# Designing a minibinder against a cupin domain protein

The target is a cupin domain-containing protein from Actinomycetes, possibly one domain of a longer chain. The binding site spans several of its strands and the neighboring loops. All structures and the effects of all sequence changes here are inferred by computation, not measured.

Target sequence: MEIIRGRVPDTPTQERTGPFTGTAWGDHLLNTDDVAMSTVYFAPGARTFWHHHERGQLLTITSGEGLVVSRDGTVARVRAGDMVWTRPGEQHWHGACHDSFMAHTSTTLGATTWLEEVSCPDYTHANDGVTAE

Starting binder, 68 residues: MTEEEKERQEKELFKLFIEVLQEMEDPEEAEALQRAFARAYRDPDNPEDMERFKRLLEAPKAELKRRR

Predicted complex (target, then binder):
Amino acid sequence: MEIIRGRVPDTPTQERTGPFTGTAWGDHLLNTDDVAMSTVYFAPGARTFWHHHERGQLLTITSGEGLVVSRDGTVARVRAGDMVWTRPGEQHWHGACHDSFMAHTSTTLGATTWLEEVSCPDYTHANDGVTAE
Amino acid sequence: MTEEEKERQEKELFKLFIEVLQEMEDPEEAEALQRAFARAYRDPDNPEDMERFKRLLEAPKAELKRRR
Repeated sequence: MEIIRGRVPDTPTQERTGPFTGTAWGDHLLNTDDVAMSTVYFAPGARTFWHHHERGQLLTITSGEGLVVSRDGTVARVRAGDMVWTRPGEQHWHGACHDSFMAHTSTTLGATTWLEEVSCPDYTHANDGVTAE
Repeated sequence: MTEEEKERQEKELFKLFIEVLQEMEDPEEAEALQRAFARAYRDPDNPEDMERFKRLLEAPKAELKRRR
């Protein structure tokens, strides 16, 4: 049994440089063969590359508003309190809305396969599609 | 100001925002701070939005100083 504390005073949040677009910061919480957990803070407009997870990924949105986009055509706005389950092998990306930051905890099961960067036009198209909702 | 200076300021602003947000206990204050941050981040040259954000930051900073 391992207890993961929500905040550790002596462990500063670190900037993430890849595979992310824009400004993101995060904390590594747990890294085992079975599960990886982290918290990520996305500045407005920041997002992951396209990716998928061997056994899936759970996102728990803790603050702000963001986007989750799947290759199957799903585009969804998410906000604090929402959770997102991506199925094994489901190619997706996620990040903050254009006009809000977003924070989430990710629980990743198995290996991550990173794919291509999300272009500014593709990001803008997704963000514009959900902003009115 | 150069593109490099703008990028540096944006990163510093976001880092400061995260640090203050992590210490806030009141959810209404946290919501007000994040909305002010988003407005200031969207247009950093808008003095009204930036001043509002700075004022909201100062109240939590004063509280943090009292804890030390």

The binder's first helix initially lies against target W25, Y41 and F101, while its second reaches target A43, P44 and F101. Every mutation is made in the binder and judged against the working design, the best so far.

## K11F, F17L and I18E

Q: Are K11F, F17L and I18E predicted to reduce the binder's affinity?

A: No, predicted affinity stays about the same. In the first helix, position 11 trades a salt bridge with target E15 for packing on target T13, W25 and Y41. Binder L17 still meets target F101, while binder E18 keeps target Y41 but loses W25. The pose shifts, and gains may offset losses. The starting design stays.

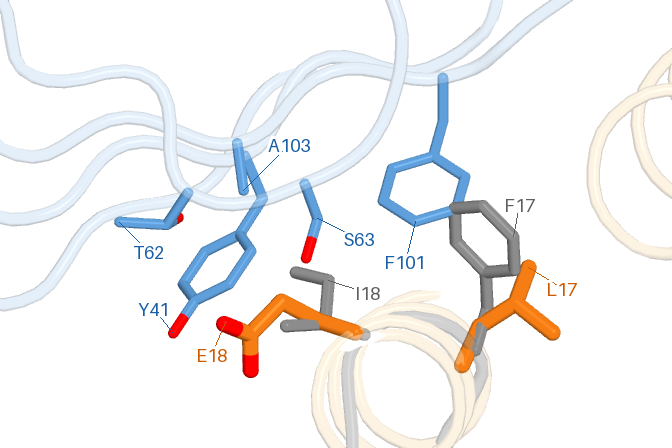
I18E and F17L near target Y41 and F101, with the old binder overlaid on the new pose; old side chains are gray, new ones orange and target residues blue. Dashes in these pictures mark polar contacts in a single prediction; the text goes by what most predictions agree on, which may be fewer bonds.

## K11P, F17Y and I18F

Q: Would K11P, F17Y and I18F be expected to strengthen the binder's grip?

A: No, the predicted grip weakens, and the mutant is dropped. It cannot be placed reliably, so its contacts are unknown. Proline may disrupt the first helix, or the larger side chains may crowd target W25, Y41 and F101.

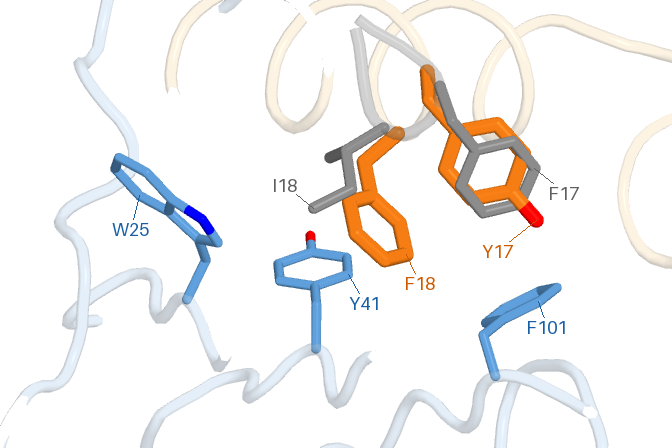
I18F and F17Y with target W25, Y41 and F101.

## Q22R

Q: Is the modelled binder improved by Q22R?

A: It appears so. Glutamine in the first helix hydrogen-bonds to target T13 and Y41. Arginine packs against both, hydrogen-bonds to the target's T11 backbone and forms a salt bridge with target D27. Its length and positive charge probably suit this polar edge. Q22R joins the working design.

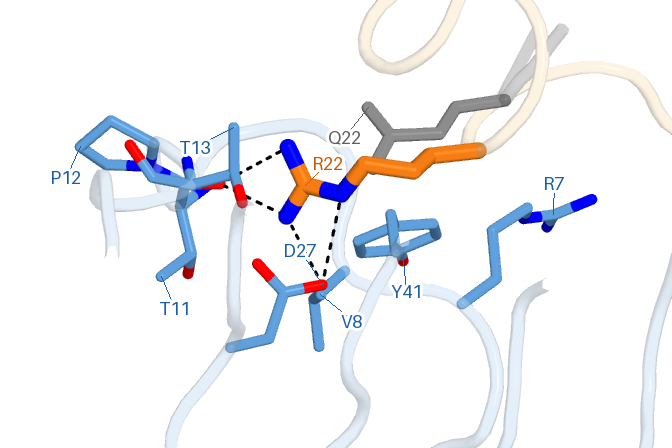
Q22R among target T11, T13, D27 and Y41.

## R42P

Q: Does the R42P mutant gain or lose predicted affinity?

A: It loses affinity in the model and is discarded. Neither residue at this second-helix position touches the target consistently, so direct contacts offer no explanation. Proline, lacking a backbone hydrogen-bond donor, may unsettle the helix.

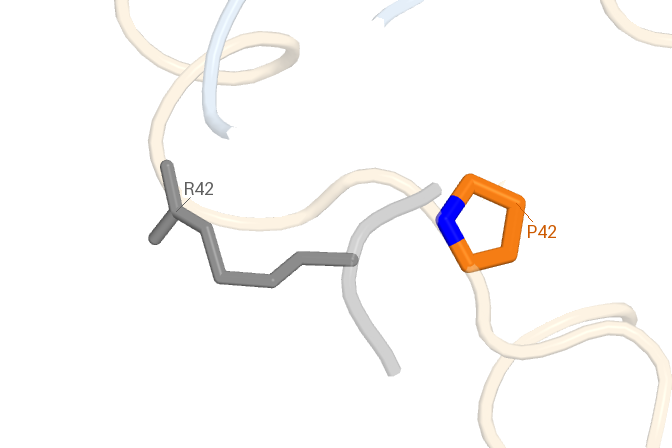
R42P, with the old binder overlaid on the new pose and no target residue close enough to draw.

## I18F

Q: Is the I18F mutant predicted to be the better binder?

A: No, it is predicted to be far worse and is dropped. Isoleucine rests on target Y41 and F101, whereas phenylalanine yields no trustworthy placement. A rigid ring may be too bulky between those aromatic residues.

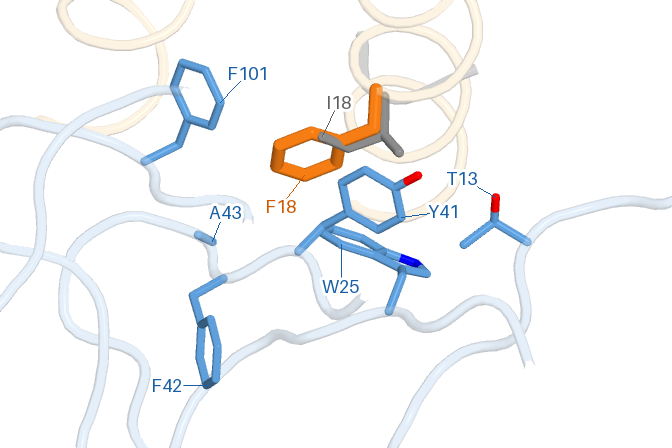
I18F with target W25, Y41 and F101.

## L21F

Q: Does L21F reduce the binder's computed affinity?

A: No, it greatly raises it. Leucine in the first helix reaches only target F101, but phenylalanine packs against target Y41 too, probably filling spare room. Elsewhere, binder E31 gains a hydrogen bond to target S63, and binder R42 meets target D99. L21F is carried forward.

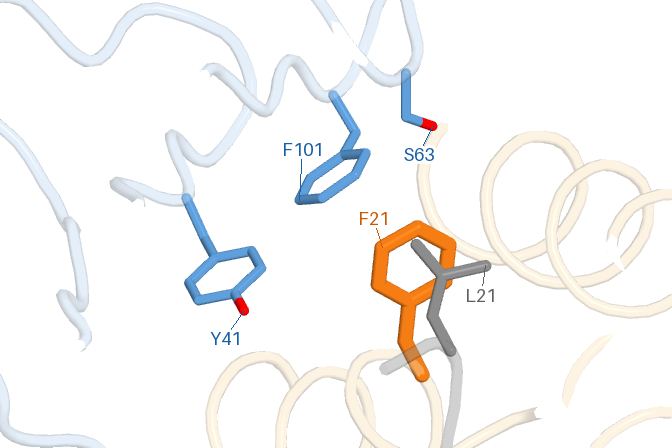
L21F beside target Y41, S63 and F101.

## F17V

Q: Would F17V strengthen the modelled grip?

A: No, it weakens it sharply, so F17 stays. Phenylalanine packs against target F101, which the short valine only grazes. Binder I18 also loses target F101, and binder F21 loses target Y41, suggesting that position 17 helps seat its neighbors.

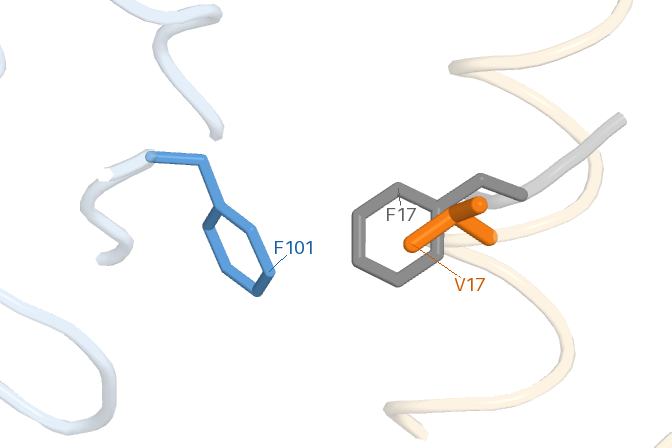
F17V opposite target F101.

## F14M, E25R and E31P

Q: Do the predictions show a binder improved by F14M, E25R and E31P?

A: It appears not; predicted binding worsens and the mutant is set aside. In the first helix, M14 keeps phenylalanine's contacts except target A24. Binder loop position 25 only brushes target R7 either way, though arginine brings a like charge. Proline at 31 removes the hydrogen bond to target S63 and may strain the second helix. No single mutation can be blamed.

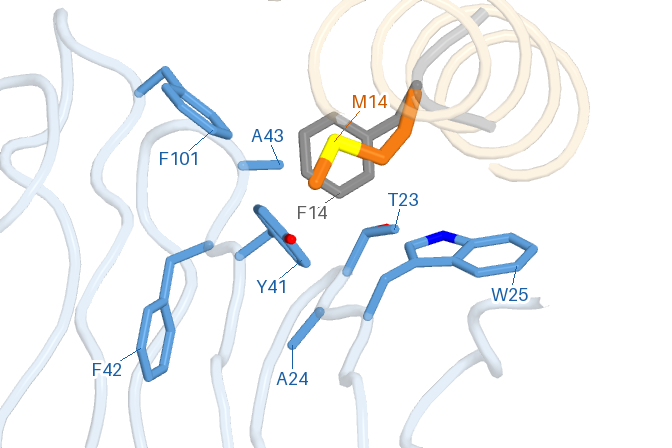
F14M among target T23, W25, Y41 and F101.

## F17L, E23D and A38K

Q: Is affinity expected to rise or fall with F17L, E23D and A38K?

A: It is expected to fall, and none is kept. Binder L17 still touches target F101, but the shorter D23 gives up packing on target P9. In the second helix, position 38 exchanges packing on target S100 for a salt bridge with target E65. That charge pair apparently cannot repay the combined losses.

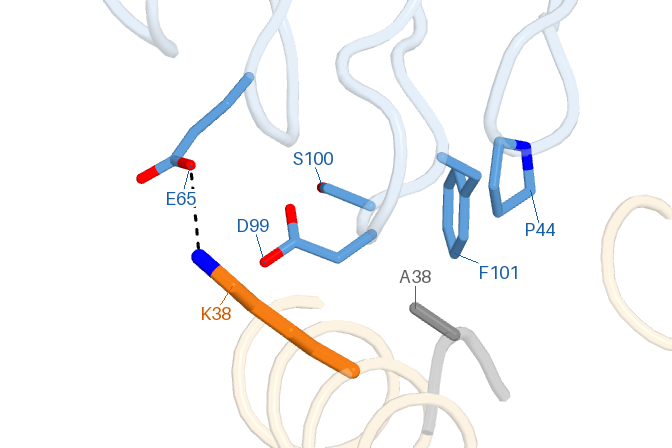
A38K near target E65, D99 and S100.

## F14Y, F17I and F37M

Q: Is the mutant with F14Y, F17I and F37M predicted to bind better?

A: No, far worse, so it is dropped. The pose shifts, and binder Y14 loses target W25, Y41 and F101, among others. Binder I17 and M37 both pack on target P44 and F101, but binder F21 leaves target Y41. Tyrosine's hydroxyl may fit poorly, though these mutations' effects cannot be separated.

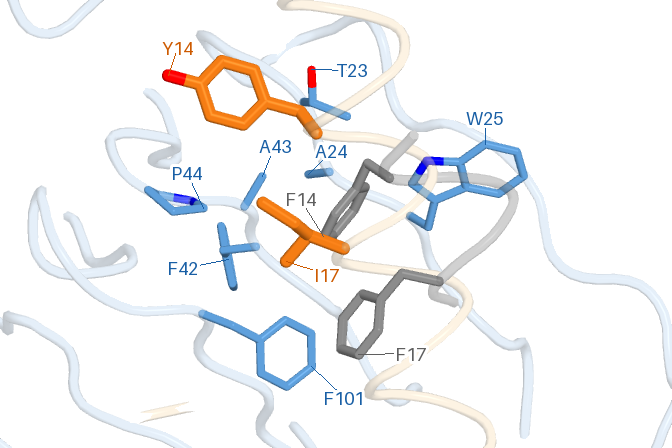
F14Y and F17I near target T23, A43, P44 and F101.

## I18E, R22N and E23D

Q: Do I18E, R22N and E23D lower predicted affinity?

A: Yes, by a large margin, and the working design stands. No dependable pose emerges. Asparagine cannot reproduce the salt bridge to target D27, and glutamate replaces a hydrophobic contact with target Y41 and F101. An earlier mutant tolerated I18E, so its share is uncertain.

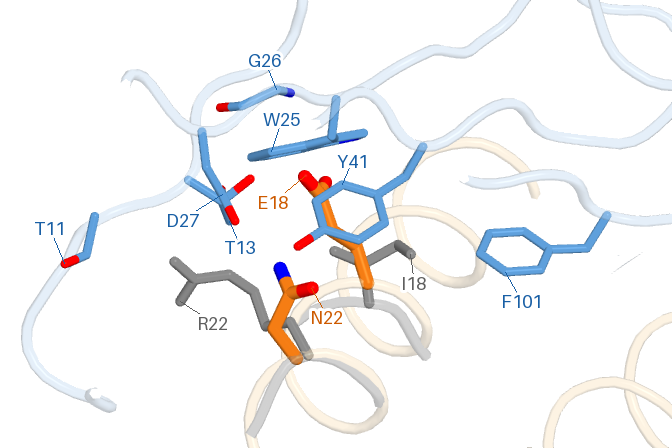
R22N and I18E laid onto the earlier design's pose, near target T11, D27, Y41 and F101.

## F21Y

Q: Should F21Y tighten the predicted grip?

A: No, predicted binding stays roughly where it was. Tyrosine preserves packing on target Y41 and F101 and adds a hydrogen bond to target S63. That bond may only repay the cost of taking the hydroxyl out of water. F21 remains.

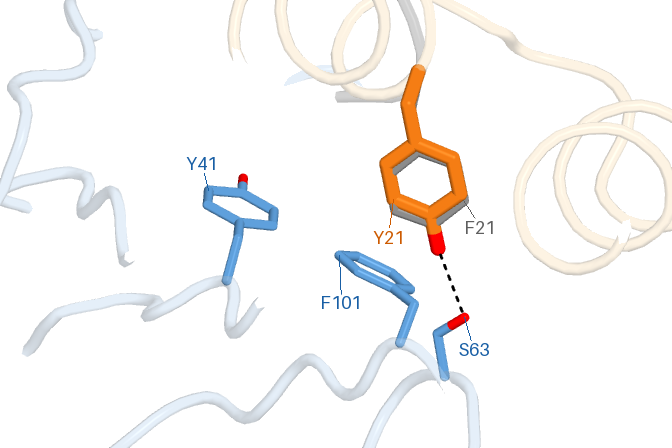
F21Y with target Y41, S63 and F101.

## R42K

Q: Does R42K improve the binder in the model?

A: It appears not; little changes, and R42 stays. Arginine packs on target D99, while lysine only skims target H98 and D99. This contact probably contributes little, or the retained positive charge suffices.

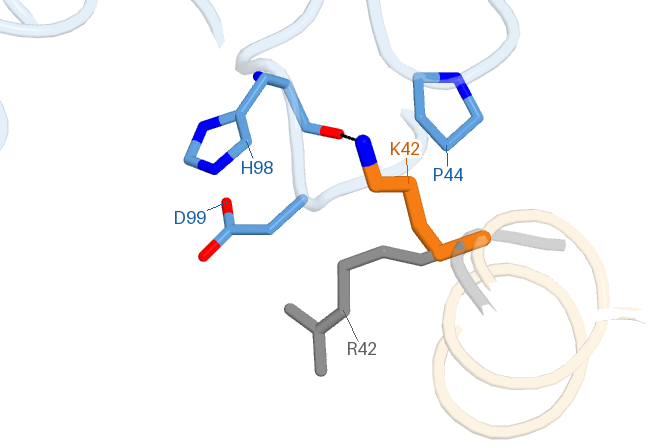
R42K near target P44, H98 and D99.

## E31D, F37I and A38D

Q: Does the mutant with E31D, F37I and A38D gain or lose computed affinity?

A: It loses a great deal and is discarded. In the second helix, the shorter D31 misses target S63, and position 37 swaps a faint contact with target P44 for one with F101. Binder D38 hydrogen-bonds to the target's F101 backbone, but binder F21 and R22 both lose target Y41. Disturbed central packing may outweigh the new bond.

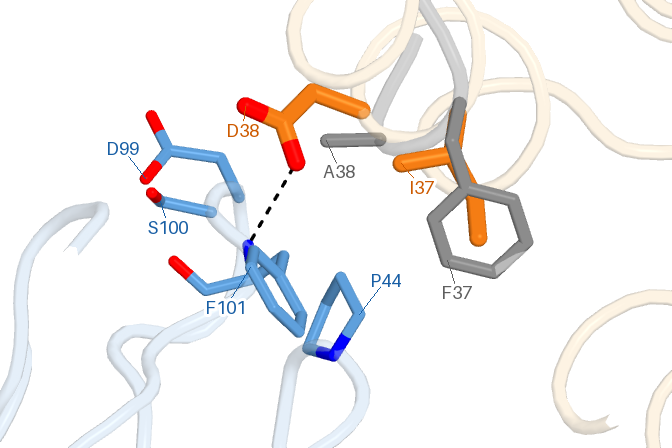
A38D and F37I near target P44, D99, S100 and F101.

## F17I

Q: Is the F17I mutant predicted to be the stronger binder?

A: No, it is predicted to be much weaker and is not kept. Isoleucine loses phenylalanine's hold on target F101, and binder F21 again leaves target Y41. Like valine, it branches near the backbone and probably lacks the reach needed here.

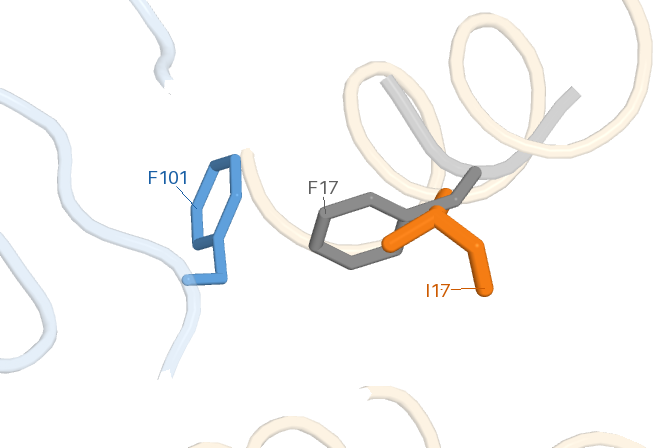
F17I opposite target F101.

## K11H, F14M and I18L

Q: Are K11H, F14M and I18L expected to reduce affinity?

A: No, they raise predicted affinity, and all are kept. Binder H11 replaces the salt bridge to target E15 with a hydrogen bond and packs on target W25. Binder M14 retains most of phenylalanine's contacts, while L18 adds target T13 and W25 to Y41 and F101. Better packing around target W25 is plausible, but the credit belongs to the set, and F14M also appeared in a poorer mutant.

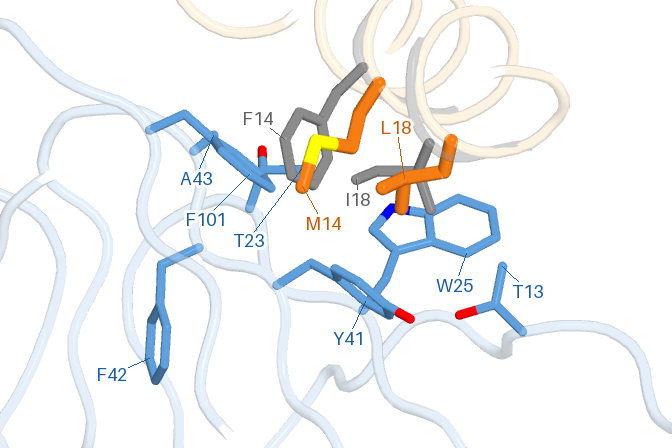
F14M and I18L among target T13, W25, Y41 and F101.

## The resulting design

The best design combines K11H, F14M, I18L, L21F and Q22R. It has a confidently modelled interface and is predicted to bind far better than the start.

Its sequence: MTEEEKERQEHELMKLFLEVFREMEDPEEAEALQRAFARAYRDPDNPEDMERFKRLLEAPKAELKRRR

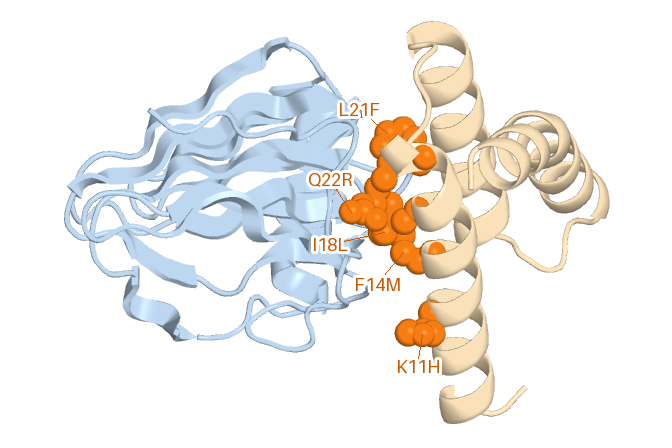
The whole complex, with the target pale blue, the binder pale orange and side chains changed from the start as orange spheres.

## What this target wants

The predictions favor hydrophobic packing on target W25, Y41 and F101, carried by the binder's first helix. They favor methionine or phenylalanine at binder position 14, phenylalanine at 17, leucine or isoleucine at 18, and phenylalanine or tyrosine at 21. At the polar edge they favor arginine at 22, facing target D27. Histidine at 11 and glutamate at 31 supply hydrogen bonds in the best design, though neither is tested alone.

The predictions argue against valine or isoleucine at binder position 17, phenylalanine at 18, and proline in the contacting helices. They give little reason to add polar contacts at the expense of the central packing.